# Substitutions in a minibinder against a *Streptomyces* glyoxalase-like protein

The surface covered on the target, a glyoxalase-like domain-containing protein from *Streptomyces*, consisted of β-strands bordered by loops rich in aspartate and glutamate. A 75-residue helical minibinder lay across it, chiefly by way of its first helix. All structures and binding effects described here were predicted by computation, not measured.

Target sequence: MICNFLLSRRLEPAELTEALADVVRVPRGQVDVCAGRDDFGERDWEAFVLCTYRPVRGDMAMSLDIQVQPSTAVHGAPVTEPELAVAFARGTGVTVLHPDDRIDSETYWLTDPAGTVTRARLLASDDEPTTYTVDAVETPVADFPGAEVTPLAETPCA

Starting binder sequence: QRRRNRRSEENLELIIMALKRFGQKNPDMADHVAEGIQYARNLSKEAVPLTLKEAIEKVKENVPDEIAEALDELV

In silico complex, binder last:
Amino acid sequence: MICNFLLSRRLEPAELTEALADVVRVPRGQVDVCAGRDDFGERDWEAFVLCTYRPVRGDMAMSLDIQVQPSTAVHGAPVTEPELAVAFARGTGVTVLHPDDRIDSETYWLTDPAGTVTRARLLASDDEPTTYTVDAVETPVADFPGAEVTPLAETPCA
Amino acid sequence: QRRRNRRSEENLELIIMALKRFGQKNPDMADHVAEGIQYARNLSKEAVPLTLKEAIEKVKENVPDEIAEALDELV
């Protein structure tokens, strides 16, 4: 499984390691957390979970690229991207966004720490690091009071 | 327009991370991995909107079967 999470608040690398180990149900030694995307020399490529983090700006604080080795029932609970997002948000107290991988490239699933799941429209700048704005949500989200509350009509399965 | 590019770029970066891992575990295939990574970076520049699954299918067309099978295990 590979996925991208946008986090509403920054977590330290040790916090990322602990949260991912808990959610995926592996020892902390099976989680490798590294800054950036091109760090070949310092990674534990044999780890069950690989996480690369980078800063972002605006309504999001960081981006995570996560690879979990192929999940099976033998290794515990099945972990899909939505299930991982819910468990991660709950475990960390951080709001998590991940792509709605359908037609619309602006739509994300938003999961808050209380377990509320809604869709959000996210605008991304051309800046480096990227500035994200939570422009709209389908239900009110306390973290983003400036977001428009509106149906997001471009998702075919809503 | 960069919105679709941003998500497509992230999807291709996720695939590049998986290719880097495969290359570390299979050093005899390093040239094939490097070619696959370059192909993914070129796709990212083309501004074509790709879902993660679509991006995986396109990269698979440009790598040997061993790498393609490894990519299939990620979805």

Each mutant was built from, and compared with, the best design so far, called the incumbent.

## R41S/E73K

The binder's Arg41, in helix 2, formed a salt bridge with target Asp38, while its Glu73, in helix 4, only grazed target Met1 and Pro70. With serine and lysine in their places, the mutant ranked lower. Ser41 made no lasting contact, and Lys73 remained peripheral. Losing the bridge may have outweighed small gains along helix 1, although neither substitution was tested alone.

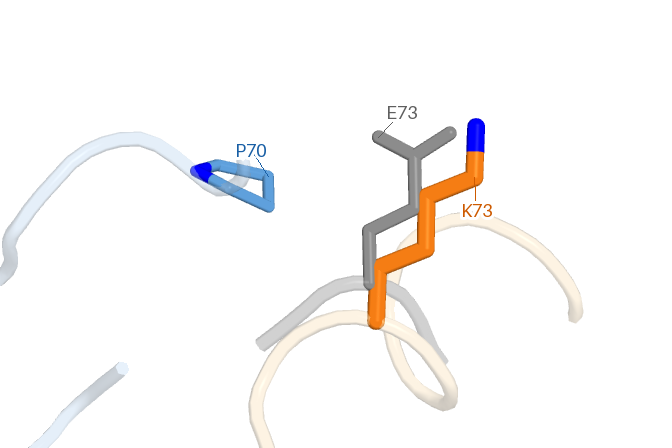
E73K beside target Pro70, with the old side chain in gray, the new one in orange and target residues in blue. Throughout, dashed lines are the polar contacts of just the one model drawn; the discussion ignores those that don't recur across predictions.

## R7L

Arg7, in the binder's first helix, rested against target Pro99 and Ser105 and hydrogen-bonded to the backbone of Asp100, Asp104, Ser105 and Thr107. Leucine was predicted to impair binding severely, and no reliable arrangement of the complex emerged. A hydrocarbon side chain cannot donate hydrogen bonds, which probably left this acidic loop without a partner.

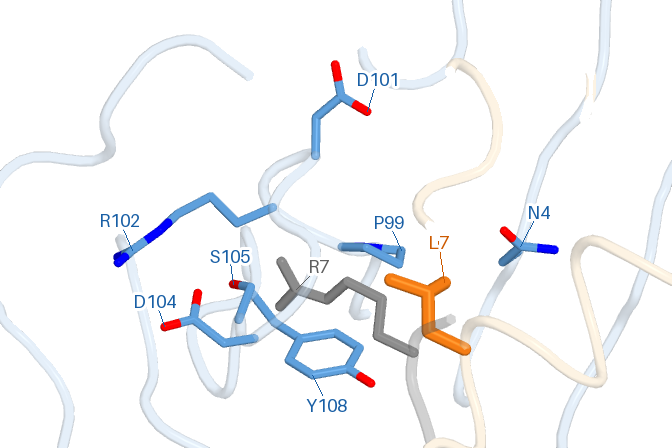
R7L near target Pro99, Asp104, Ser105 and Tyr108.

## L74A

Binder Leu74, in helix 4, packed against target Ile2 and shared a main-chain hydrogen bond with it. Shortening it to alanine was expected to enhance affinity. The side-chain packing disappeared, but main-chain bonding now extended to target Met1 as well. The smaller residue may have let the two backbones meet more comfortably. This mutant became the incumbent.

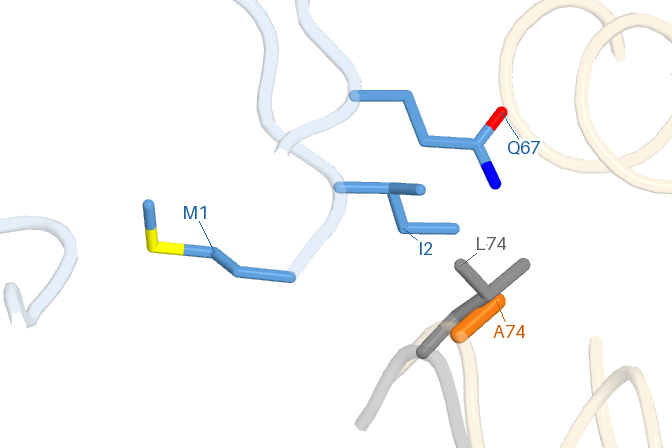
L74A with target Met1, Ile2 and Gln67.

## E10Q/K25P

In helix 1, binder Glu10 packed against and hydrogen-bonded to target Asn4, and formed a salt bridge with Arg54 while lying near the like-charged Asp65. Binder Lys25 leaned on target Glu46. When they became glutamine and proline, the modelled interface deteriorated. Gln10 kept only the packing on Asn4, and Pro25 had no persistent contact. Either the lost interactions or proline's tendency to disrupt helices could have been responsible.

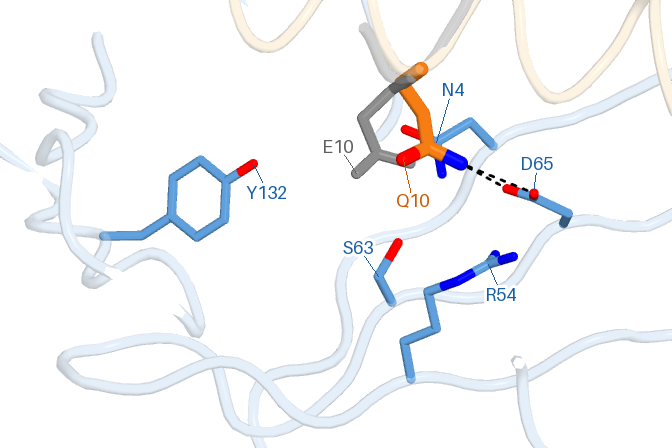
E10Q among target Asn4, Arg54 and Asp65.

## R7I/K20T

Isoleucine replaced binder Arg7 at the target's Pro99–Thr107 loop. Threonine replaced binder Lys20, which in the incumbent paired with target Asp39 and lay against Trp45. The mutant ranked far lower and could not be placed with confidence. Both substitutions removed a positive charge facing an acidic region and introduced a β-branched residue, which helices accommodate poorly. Their separate costs were unknown.

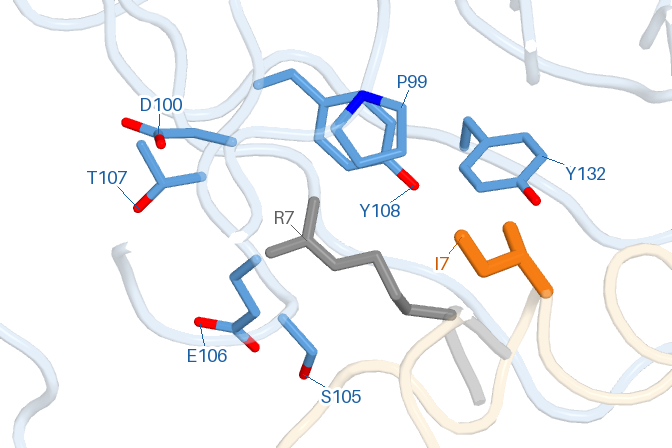
R7I near target Pro99, Asp100, Ser105 and Thr107.

## R7N/E10Y

Binder Arg7, hydrogen-bonded to the loop backbone, became asparagine, and binder Glu10, the partner of target Asn4 and Arg54, became tyrosine. The modelled interface deteriorated sharply. Asn7 touched only target Tyr108, and Tyr10 merely skimmed the strands. Binder Arg3 and Glu13 found salt bridges with target Glu106 and Arg54, respectively, but binder Arg6 lost backbone bonds to target Asp126 and Asp127. Asparagine was probably too short to engage the loop, though tyrosine may have added to the damage.

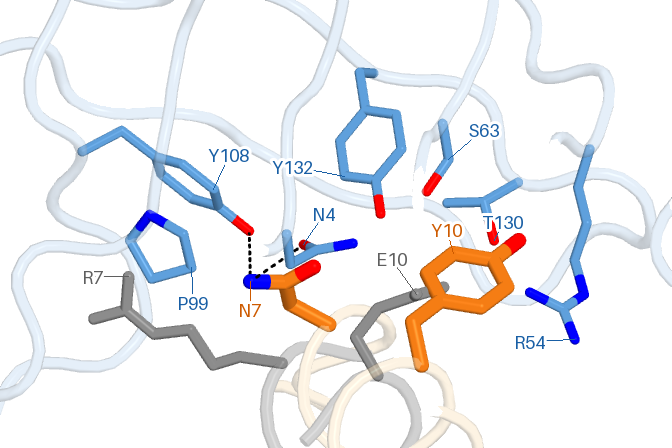
R7N/E10Y with target Asn4, Arg54, Pro99 and Tyr108.

## R7S

Serine alone was substituted for binder Arg7, removing the side chain that reached the backbone of target Asp100, Asp104 and Thr107. This was expected to reduce affinity greatly, and the binder's position became uncertain. Serine can form hydrogen bonds, so polarity without reach or charge was apparently insufficient.

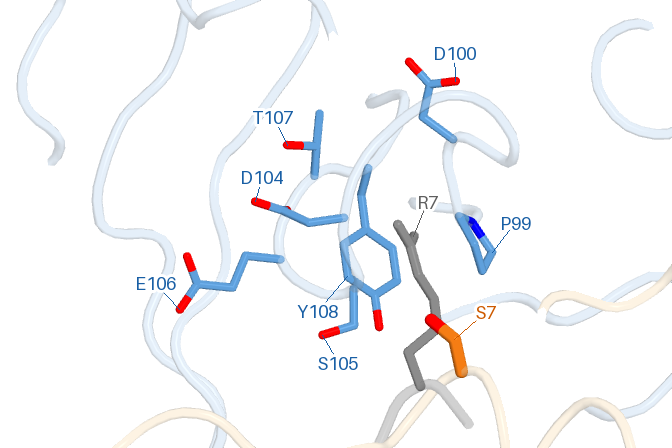
R7S near target Asp100, Asp104 and Thr107.

## R7F/L14K

Phenylalanine took the place of the loop-bound binder Arg7, and lysine that of binder Leu14, which sat on target Cys3 and Asp65 midway along helix 1. The mutant ranked far lower, with no dependable model of the complex. The substitutions put a nonpolar ring at a polar site and a charge at a packing site, and either could have been disruptive.

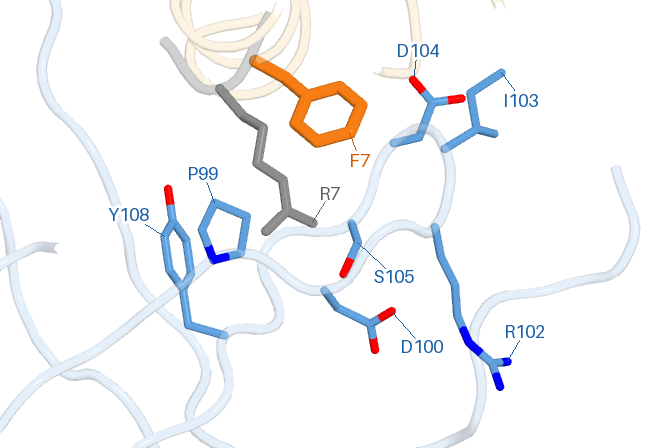
R7F beside target Pro99, Asp100, Asp104 and Tyr108.

## R7K/K20W

Binder Arg7, at the acidic loop, was exchanged for lysine, and binder Lys20, next to target Asp39 and Trp45, for tryptophan. The pair was predicted to impair binding drastically, and no convincing docking was obtained. Lysine preserved the charge at position 7, whereas tryptophan added bulk at position 20 and could not pair with Asp39. That made tryptophan a plausible cause, but not an isolated one.

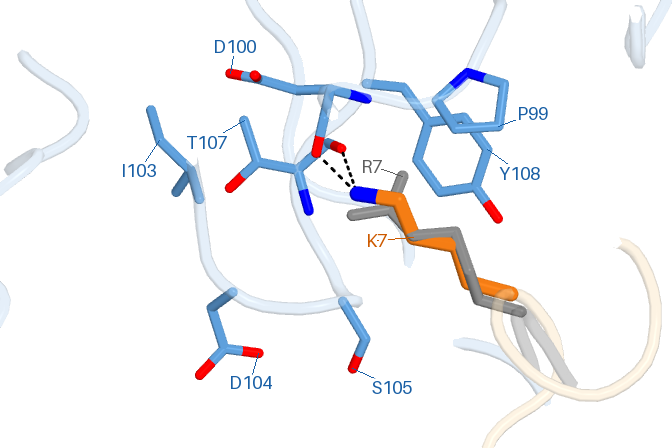
R7K near target Pro99, Asp100, Asp104 and Thr107.

## M17Q

Binder Met17, in helix 1, lay across the target strand at Asp65, Ile66 and Gln67. Glutamine in its place ranked far lower, leaving the binder without a well-defined position. Because the two side chains are similar in length, the result suggested that this patch favored nonpolar packing despite its polar residues.

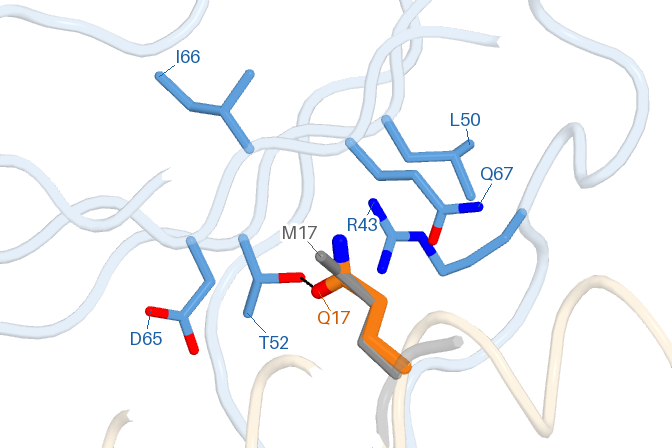
M17Q over target Asp65, Ile66 and Gln67.

## K20R/K53R

Two binder lysines became arginines: Lys20, which contacted target Asp39 and Trp45, and Lys53 in helix 3, which brushed target Asp101. The ranking was essentially unchanged, and the incumbent was retained. Arg20 packed on target Phe40 and Trp45 but lost the Asp39 bridge, while Arg53 gained a hydrogen bond involving the backbone at Asp101. The gains and the loss may have cancelled.

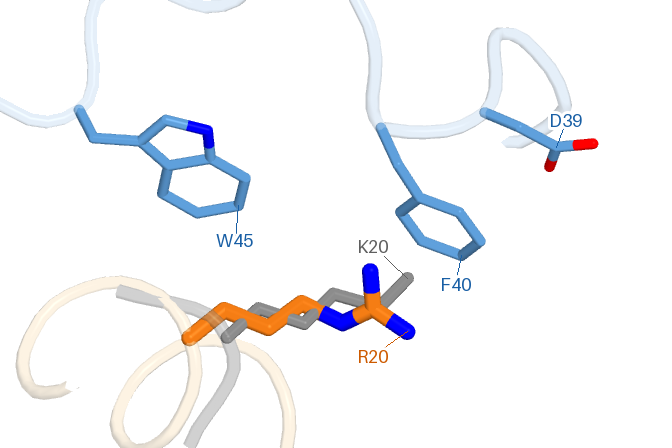
K20R with target Asp39, Phe40 and Trp45.

## M17R/A74M

Arginine replaced binder Met17 over the target's Asp65–Gln67 strand, and methionine replaced binder Ala74, whose main chain bonded to target Met1 and Ile2. The mutant was expected to reduce affinity substantially. Arg17 formed salt bridges with target Asp39 and Asp65 and a hydrogen bond with Thr52, but approached the positive Arg43 and Arg54. Met74 packed on target Ile2 and Gln67 without the main-chain bonds, and binder Glu10 lost its bridge to Arg54. The new contacts apparently did not repay those surrendered, though the blame could not be divided.

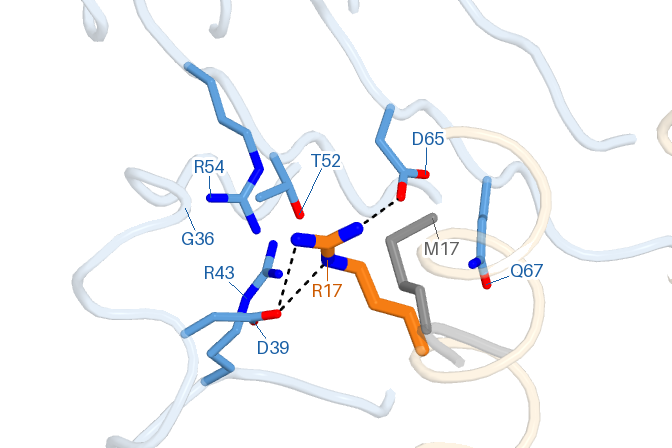
R17 from the M17R substitution among target Asp39, Arg43, Thr52, Arg54 and Asp65.

## R7A

Binder Arg7, with its packing on target Pro99 and Ser105 and its bonds to the loop backbone, was cut back to alanine. The mutant ranked far lower and yielded no trustworthy complex. Alanine suits helices and is unlikely to clash, so the missing interactions were the likeliest explanation.

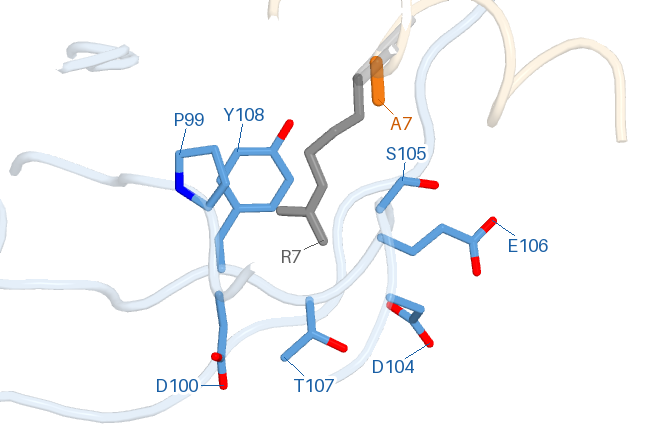
R7A near target Pro99, Asp100, Ser105 and Thr107.

## L14Y

Tyrosine was introduced for binder Leu14, which packed against target Cys3 and Asp65. It was predicted to impair binding heavily, and the model did not settle on a reliable orientation. A long, rigid ring may not have fitted between the helix and the strands.

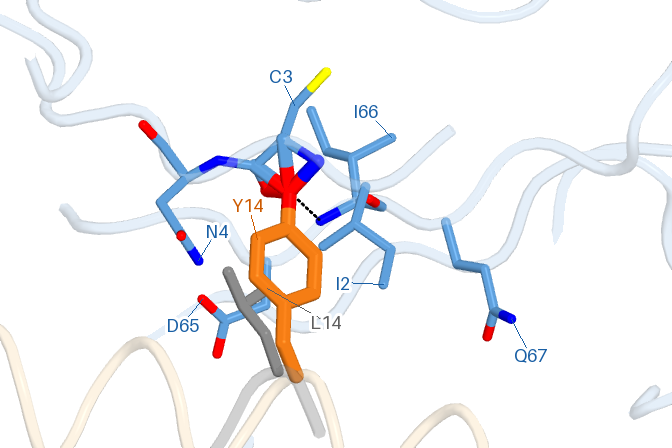
L14Y over target Ile2, Cys3, Asn4 and Asp65.

## L14H

The same binder leucine, seated on target Cys3 and Asp65, was changed to histidine. The modelled interface deteriorated markedly, again with no secure placement. As even this smaller ring was poorly tolerated, the site seemed to favor leucine's aliphatic character and shape.

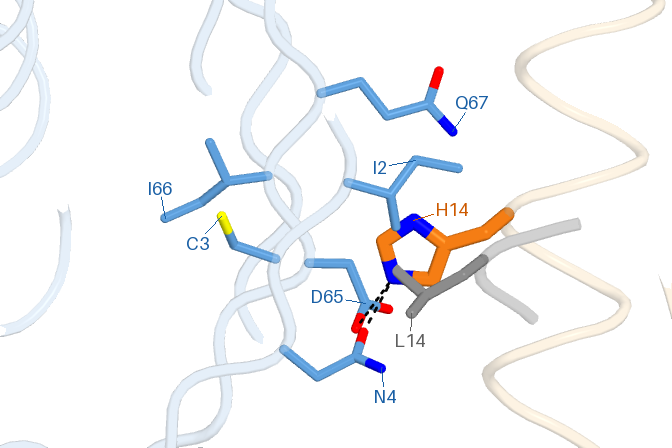
L14H over target Ile2, Cys3, Asn4 and Asp65.

## R7K/N11H

Lysine replaced binder Arg7 at the target's acidic loop, and histidine replaced binder Asn11, which lay one helical turn away and had no consistent target contact. The mutant ranked higher and became the incumbent. Lys7 packed on target Pro99, Ser105 and Tyr108, formed a salt bridge with Asp100, and hydrogen-bonded to the backbone of Arg102, Asp104 and Thr107. His11 added packing on Pro99, while binder Arg6 gave up some contacts with the target's Asp126–Glu128 loop.

A long, positive side chain thus seemed to be the requirement at position 7. Neither substitution could be credited alone, and the contrast with R7K/K20W could have reflected harm from Trp20, help from His11, or both.

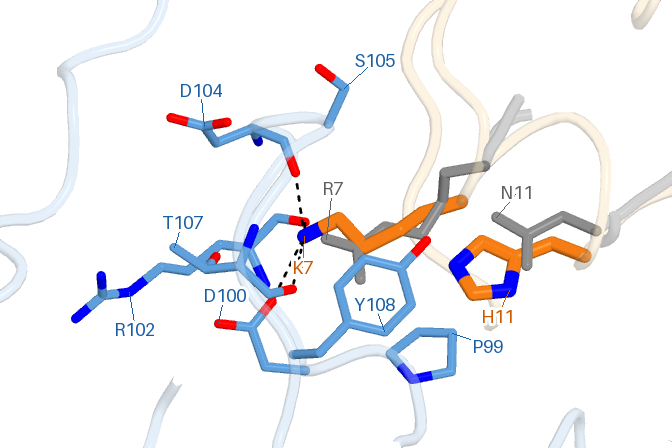
R7K/N11H with target Pro99, Asp100, Arg102, Asp104 and Tyr108.

## E10L

Binder Glu10 still contacted target Asn4 and paired with Arg54, close to the negative Asp65. Leucine here was predicted to improve binding, and the substitution was kept. Leu10 packed on target Asn4 and Tyr108, while binder Glu13 took over the Arg54 bridge, along with the proximity to Asp65. Binder Arg6 also gained a bridge to target Asp126. Since the glutamine-containing mutant had ranked lower, added nonpolar packing was a likelier explanation than charge removal alone.

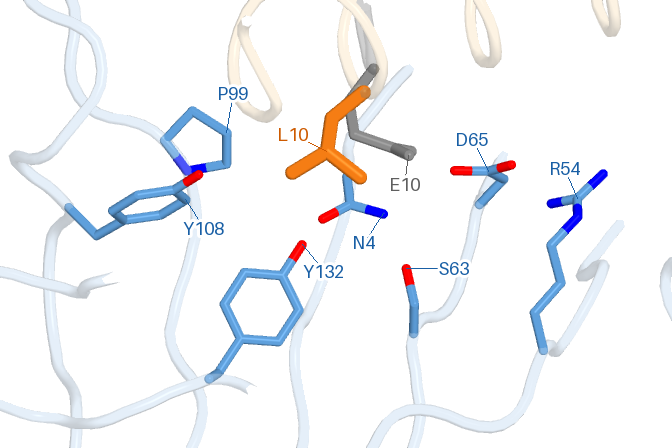
E10L among target Asn4, Arg54, Asp65 and Tyr108.

## R7K/E10L/N11H/L74A

The best design overall carried these four substitutions. It ranked far higher than the starting binder, and its interface was predicted with confidence.

Final binder sequence: QRRRNRKSELHLELIIMALKRFGQKNPDMADHVAEGIQYARNLSKEAVPLTLKEAIEKVKENVPDEIAEALDEAV

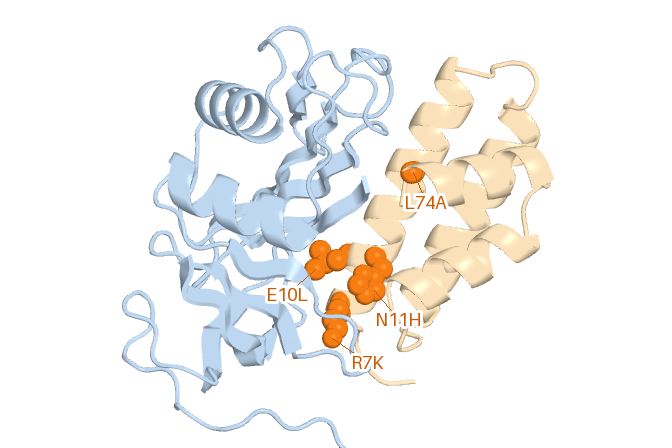
The final complex, with the target in pale blue, the binder in pale orange and side chains that differ from the start as orange spheres.

## What the predictions favored on this target

Helix 1 carried most of the interface. At binder position 7, the predictions favored a long, positive side chain reaching into the target's Pro99–Thr107 loop, best represented by lysine accompanied by His11. Every mutant with an uncharged residue there ranked far lower.

Over the strands, they favored nonpolar, nonaromatic side chains: Leu10 against target Asn4 and Tyr108, Leu14 against Ile2–Asn4 and Asp65, and Met17 against Asp65–Gln67. Rings at position 14 and polar residues at 17 were choices to avoid, even where they offered salt bridges.

Toward the edges, lysine or arginine suited binder position 20 beside target Trp45, and a small residue at 74 favored main-chain bonding with target Met1 and Ile2. Binder Arg6 and Arg21 also contacted the target extensively, but were never varied, so their importance remained untested.